Nanobody variants against a Verrucomicrobiae FHA domain-containing protein

The target was an FHA domain-containing protein from a Verrucomicrobiae bacterium.

Target sequence: MALLIYKDTGGRYFDFIVPSKPFTIGRSTMADVSIPDDERMSRVHCEIRREGGHYYIRDLDSKNGTWVNQERIKKSQIKFGDKIKVGHTILAFDS

Starting nanobody: QVQLVESGGGLVQPGRSLRLSCAASGYISSRAPMAWYRQAPGKQRELVASIFGPNILIYADSVKGRFTISRDNGKNTVYLQMNSLKPEDTAVYYCNVYYGKYWGQGTQVTVSS

All structures and binding changes described here are a model's predictions, not measurements.

1. R31K, in CDR1, left predicted binding about the same, and the starting design remained the running best. The binder's Arg31 had packed against target Asp8 and formed a salt bridge with it, whereas lysine only grazed target Asp8 and Phe14. The bridge therefore seemed to contribute little, as is common when an ion pair competes with water.

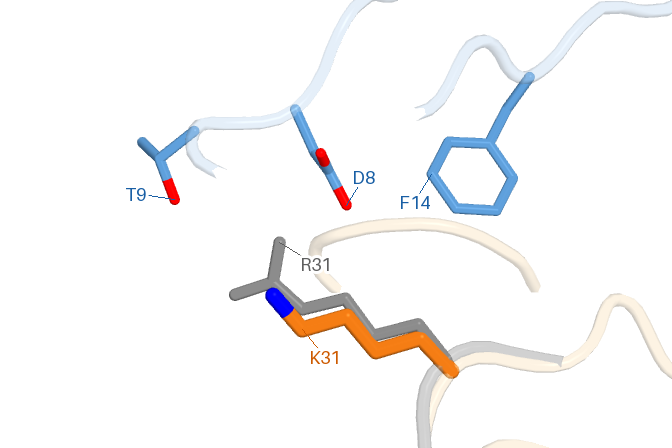
R31K beside target Asp8, Thr9 and Phe14, with the old side chain in gray, the new one in orange and target residues in blue. Each close-up shows one of several predicted models, with close polar atoms joined by dashes; the discussion ignores those that don't recur across predictions.

2. S29R+P54V+Y59K made predicted binding far weaker and was dropped. In the running best, CDR1 Ser29 hydrogen-bonded to target Arg12, while CDR2 Pro54 and Tyr59 rested on target Tyr6 and Thr29, respectively. The variant could not be placed reliably on the target. An arginine facing Arg12 may have been repelled, but any of the three edits could have been responsible.

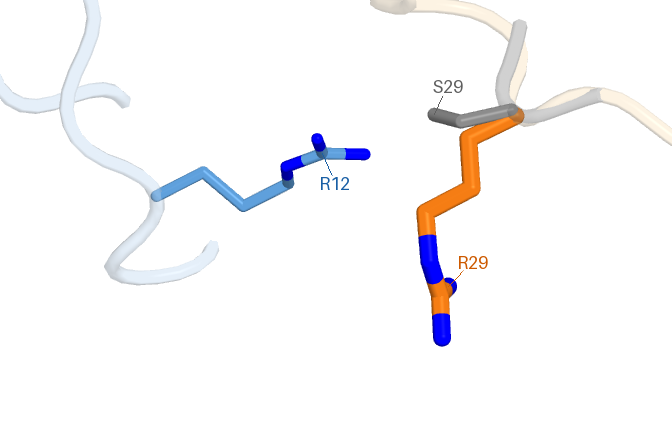
S29R near target Arg12, with the variant laid onto the earlier design's pose.

3. F52R, in CDR2, gave a far lower predicted affinity and was not kept. The binder's Phe52 had lain against target Phe14 and Phe16, two aromatic residues on the same face of a strand. No dependable binding geometry emerged with arginine, probably because a charged group is costly to bury against such a nonpolar patch.

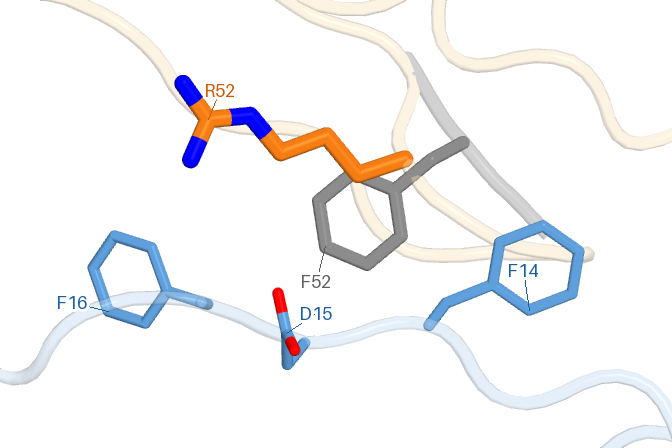
F52R superposed on the earlier pose, with target Phe14, Asp15 and Phe16.

4. With I56Y, also in CDR2, the nanobody was far less likely to bind, by the model, and isoleucine stayed. Ile56 had nestled against target Tyr6 and Ile35. The variant's position was uncertain, but a longer, rigid ring with a polar tip plausibly did not fit a space suited to a compact aliphatic group.

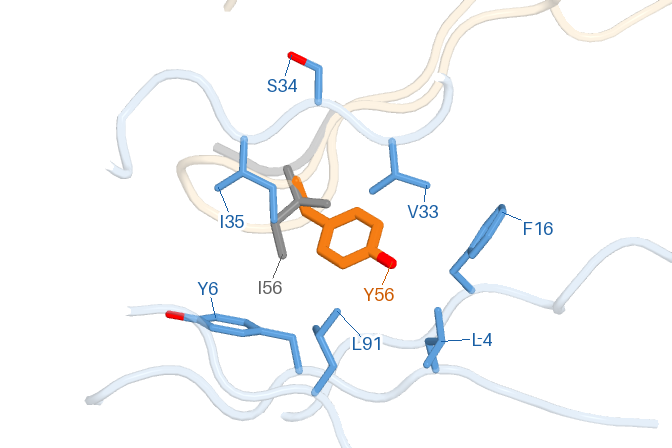
I56Y on the earlier pose, among target residues including Tyr6, Phe16 and Ile35.

5. F52L+Y99Q weakened predicted binding greatly and was set aside. It replaced both the binder's ring against target Phe14 and Phe16 and a CDR3 tyrosine that only brushed target Phe14 and Asp15. Phe52 had more contact to lose, which made it the likelier cause, but neither edit was tried alone and there was no trustworthy complex to inspect.

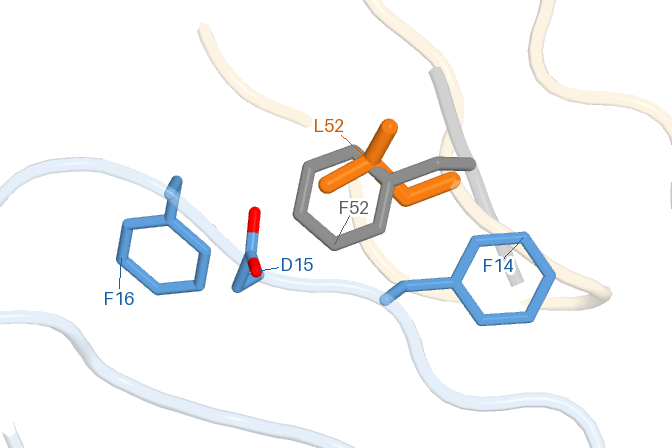
F52L beside target Phe14, Asp15 and Phe16.

6. For F52M+L57K+Y59H, predicted affinity was far lower, and the running best stood. Besides the binder's Phe52, this changed two CDR2 residues that paired backbone to backbone with the target: Leu57 with target Ser34, and Tyr59 with target Asp32. Leu57 also lay against target Ser34 and Pro36, and Tyr59 against target Thr29. More polar side chains may have supported that pairing poorly, although the new contacts could not be established.

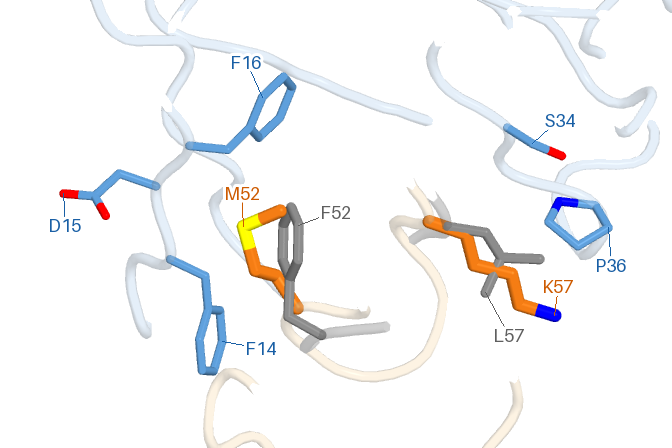
L57K and F52M with target Phe14, Phe16, Ser34 and Pro36.

7. R31Y+P54M+L57I was far less likely to bind, by the model, and was discarded. The original residues had met target Asp8, Tyr6 and the loop bearing Ser34 and Pro36, respectively, and the variant found no clear placement. Since R31K had given up the salt bridge harmlessly, added bulk at binder position 31 or 54 was a more plausible cause than the missing bridge.

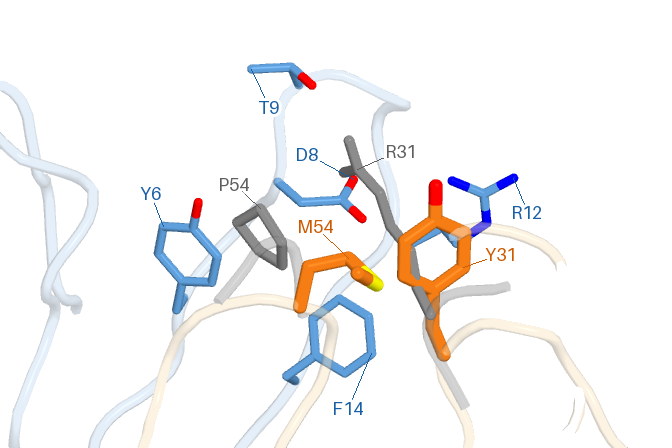
R31Y and P54M near target Tyr6, Asp8, Arg12 and Phe14.

8. L57P lowered predicted affinity sharply and was not carried forward. The binder's Leu57 had combined packing against target Ser34 and Pro36 with a main-chain hydrogen bond to Ser34. Proline lacks an amide hydrogen and restricts the backbone, so it probably disrupted this pairing, though the modelled complex was too uncertain to show it.

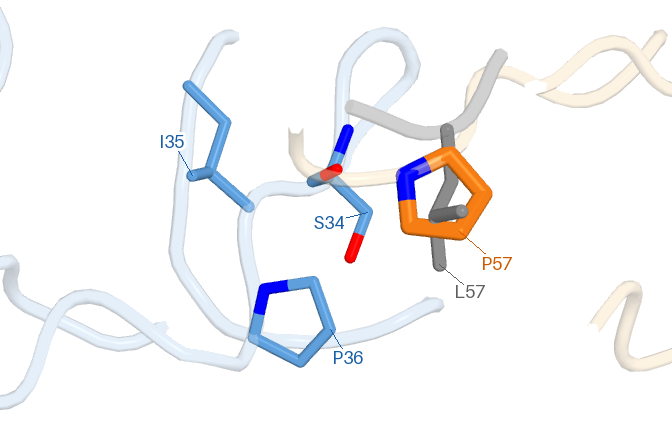
L57P laid onto the earlier pose, beside target Ser34, Ile35 and Pro36.

9. After P54R, predicted binding was far weaker, and proline was retained. The binder's Pro54 had sat against target Tyr6, a common pairing of a proline ring with an aromatic one. Arginine gave no settled arrangement. Its long, charged side chain may have fitted poorly, or CDR2 may have needed proline's stiffness.

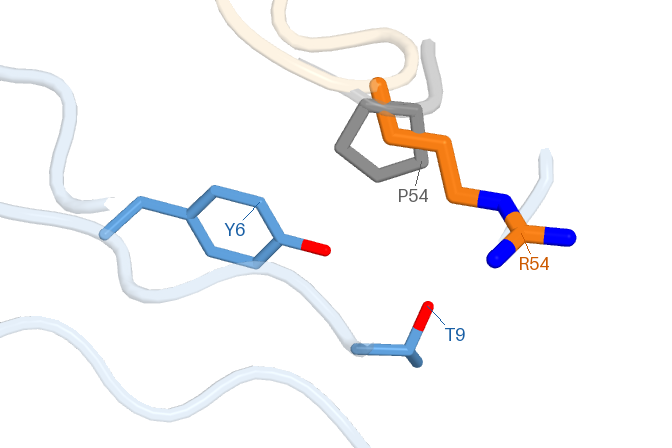
P54R with target Tyr6 and Thr9.

10. S29D+R31Y+L57P made binding far less likely, by the model, and the starting design was still the running best. The replaced residues had engaged target Arg12, Asp8, Ser34 and Pro36, and no new contacts could be assigned with confidence. Aspartate might in principle have complemented Arg12, but L57P had been damaging enough alone to mask any such effect.

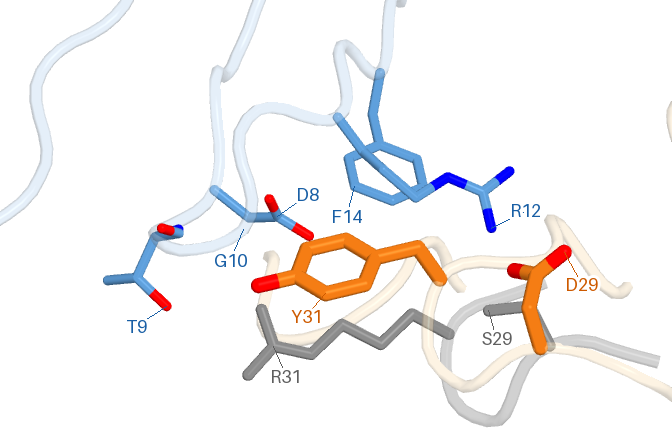
R31Y and S29D on the earlier pose, near target Asp8, Arg12 and Phe14.

11. R31G strengthened predicted binding and became the running best. The salt bridge to target Asp8 disappeared and Gly31 only skimmed target Phe14, but the neighboring binder residue Ser30 gained a backbone hydrogen bond to target Arg12. Lysine had also lost the bridge, without benefit, so the gain probably came from glycine's small size or flexibility letting CDR1 settle differently.

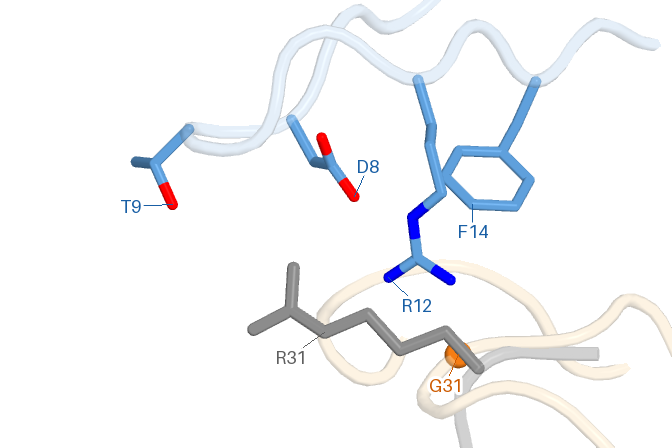
R31G with target Asp8, Thr9, Arg12 and Phe14.

12. S30W, made on the Gly31 design, had lower predicted affinity and was dropped. The tryptophan leaned on target Arg12, but the backbone hydrogen bond that the binder's Ser30 had made to that residue was gone. Aromatic rings often pair well with arginine, yet here the packing apparently did not repay the lost bond.

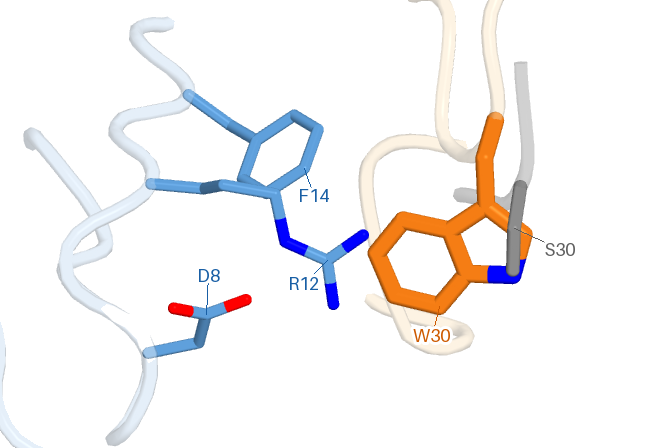
S30W beside target Asp8, Arg12 and Phe14.

13. With S30M+P54F, predicted binding was far weaker, and neither edit was kept. The binder's Ser30 had bonded to target Arg12 and its Pro54 had touched target Tyr6, while the variant had no well-defined binding mode. Every replacement of Pro54 had come with a large predicted loss, which cast suspicion on P54F without clearing S30M.

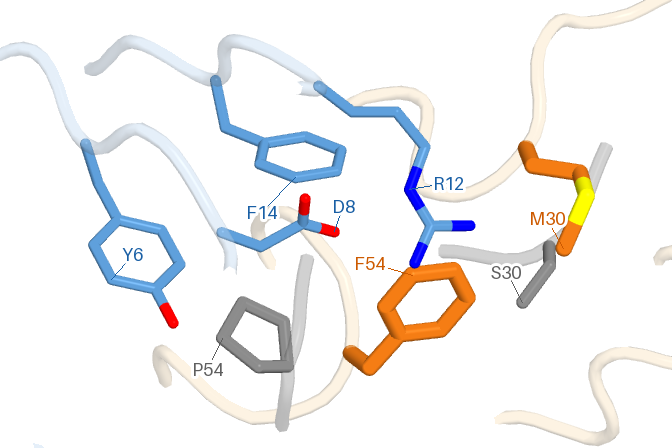
P54F and S30M with target Tyr6, Asp8, Arg12 and Phe14.

14. Y59D left the nanobody far less likely to bind, by the model, so tyrosine remained. Tyr59 had rested against target Thr29 while its backbone bonded to that of target Asp32. Aspartate offered less packing surface and would have brought a negative charge close to Asp32. Either could explain the result, as the variant's placement was unreliable.

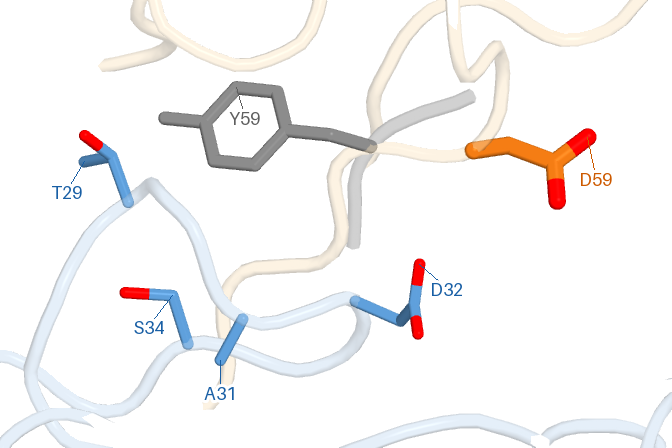
Y59D superposed on the earlier pose, with target Thr29, Ala31, Asp32 and Ser34.

15. S30T left predicted affinity essentially unchanged and was not adopted. Like serine, the binder's Thr30 made a backbone hydrogen bond to target Arg12. Set beside the tryptophan result, this suggested that a small side chain preserved the local loop shape and that an extra methyl group added nothing.

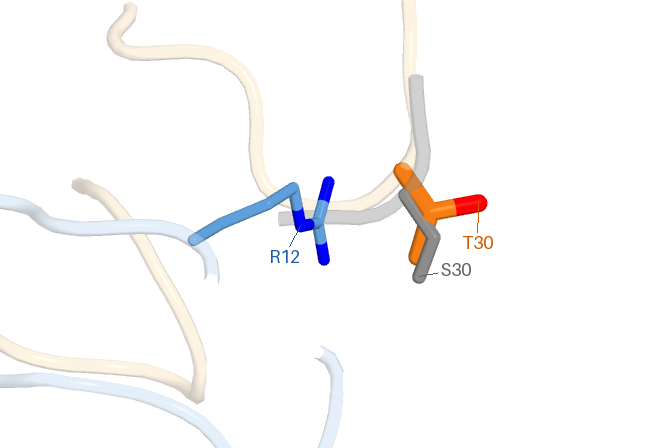
S30T next to target Arg12.

16. S29F+L57I raised predicted affinity, and both edits joined Gly31 in the running best. The binder's Ser29 had by then been in only faint contact with target Arg12, whereas Phe29 packed against target Arg12 and Phe14. Binder Ser30 lost its backbone bond to Arg12. Ile57 reproduced leucine's contacts with target Ser34 and Pro36, including the main-chain bond. The new aromatic packing was thus the likelier source of the gain, although no variant isolated it.

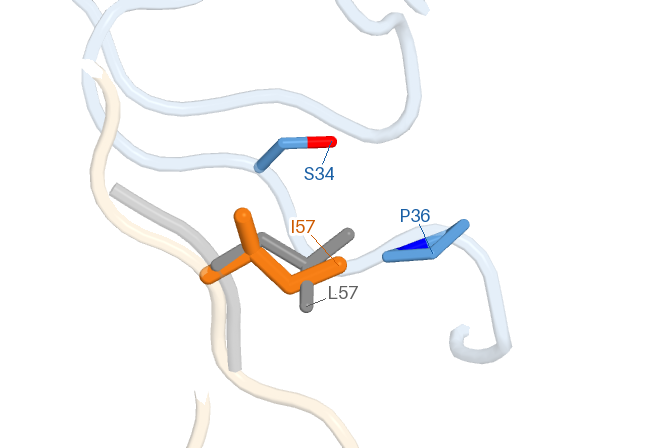
L57I beside target Ser34 and Pro36.

17. I57Y made predicted binding far weaker, and the running best kept Ile57. That residue had fitted against target Ser34 and Pro36 while holding the backbone bond to Ser34. With tyrosine, no convincing complex was obtained. The larger ring may have been hard to accommodate with the rest of the binder as it then stood.

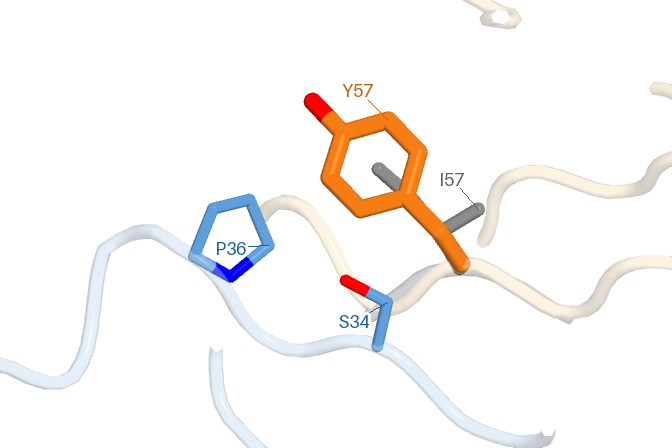
I57Y beside target Ser34 and Pro36.

18. F52P+I57Y+Y99R was more likely to bind, by the model, and became the running best. Where the binder's Tyr99 had made only glancing contact, Arg99 formed a salt bridge with target Asp15 and a hydrogen bond to its backbone. Pro52 kept the packing against target Phe16 but not Phe14. Tyr57 retained the main-chain bond to target Ser34 and lay against target Pro36. Elsewhere in CDR2, Gly53 and Pro54 gained backbone hydrogen bonds to target Tyr6, Pro54 moved its packing from Tyr6 to target Asp8, and Asn55 lost a hydrogen bond to target Asp37. Because I57Y alone had been so harmful, its effect evidently depended on its companions. Pro52 may have reshaped the loop, Arg99 may have supplied a compensating anchor, or both.

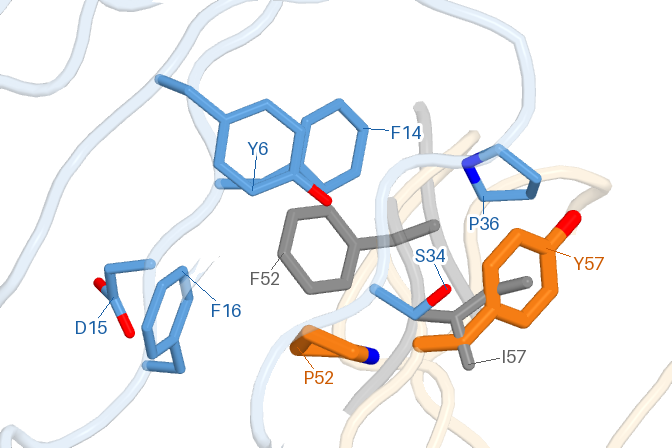
I57Y and F52P with target Tyr6, Phe14, Phe16, Ser34 and Pro36.

19. F29I gave weaker predicted binding and was not kept. The binder's Phe29 had spanned target Arg12 and Phe14, while isoleucine made no lasting contact. Binder Arg99 picked up packing against target Ile17 but lost its hydrogen bond to the backbone of target Asp15, and framework Asp61 lost its salt bridge to target Lys21. Hydrophobicity alone seemed insufficient at position 29, where the reach and flat face of a ring probably mattered.

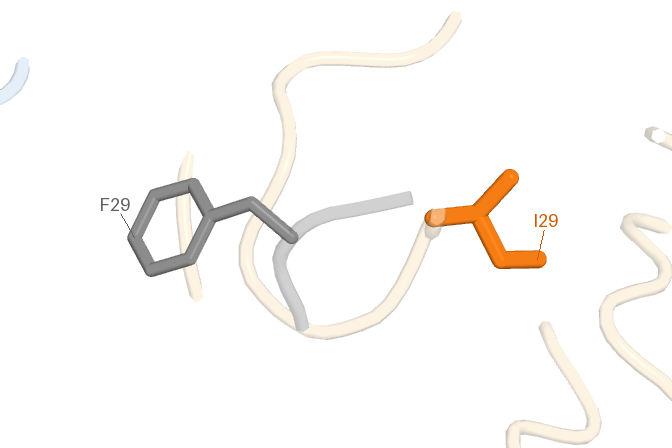
F29I, with the previous binder laid onto the new pose.

The best design overall was variant 18, which differed from the start by S29F+R31G+F52P+L57Y+Y99R. Its predicted binding was far stronger than that of the starting nanobody, and its interface was modelled with confidence.

Final nanobody: QVQLVESGGGLVQPGRSLRLSCAASGYIFSGAPMAWYRQAPGKQRELVASIPGPNIYIYADSVKGRFTISRDNGKNTVYLQMNSLKPEDTAVYYCNVYRGKYWGQGTQVTVSS

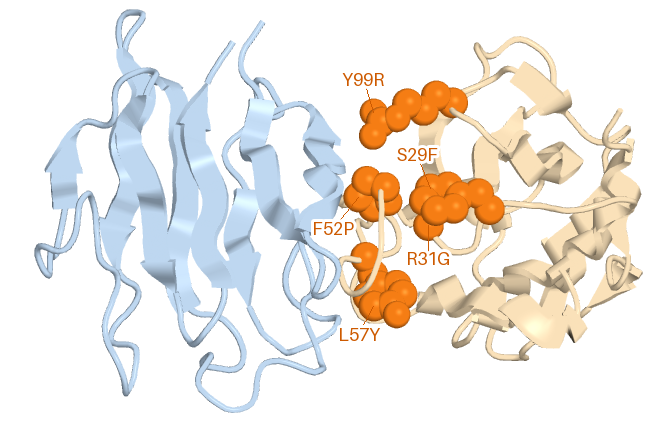
The whole final complex, with the target in pale blue, the binder in pale orange and the side chains that differ from the start as orange spheres.

The predictions favored an interface carried mainly by CDR2. Main-chain hydrogen bonds joined binder positions 57 and 59 to target Ser34 and Asp32, and framework Gly65 to target Thr29. The binder's compact, nonpolar Pro52, Ile56 and Ile58 covered target Phe16, with Ile56 also reaching target Tyr6 and Ile35. Binder Gly53 and Pro54 bonded through their backbones to target Tyr6, and Tyr59 lay against target Thr29 and Ser34. Around this core, the favored design had an aromatic ring at position 29 against target Arg12 and Phe14, a small residue at 30 and glycine at 31. Its Arg99, Asp61 and Lys64 formed salt bridges with target Asp15, Lys21 and Asp32, respectively.

The predictions disfavored arginine at binder position 52 or 54, tyrosine at 56, proline at 57 and aspartate at 59, and, less severely, tryptophan at 30 or isoleucine in place of Phe29. Position 57 appeared to need a backbone free to hydrogen-bond and a side chain able to rest on target Pro36. Leucine and isoleucine both served, while tyrosine was favored only in the company of Pro52 and Arg99.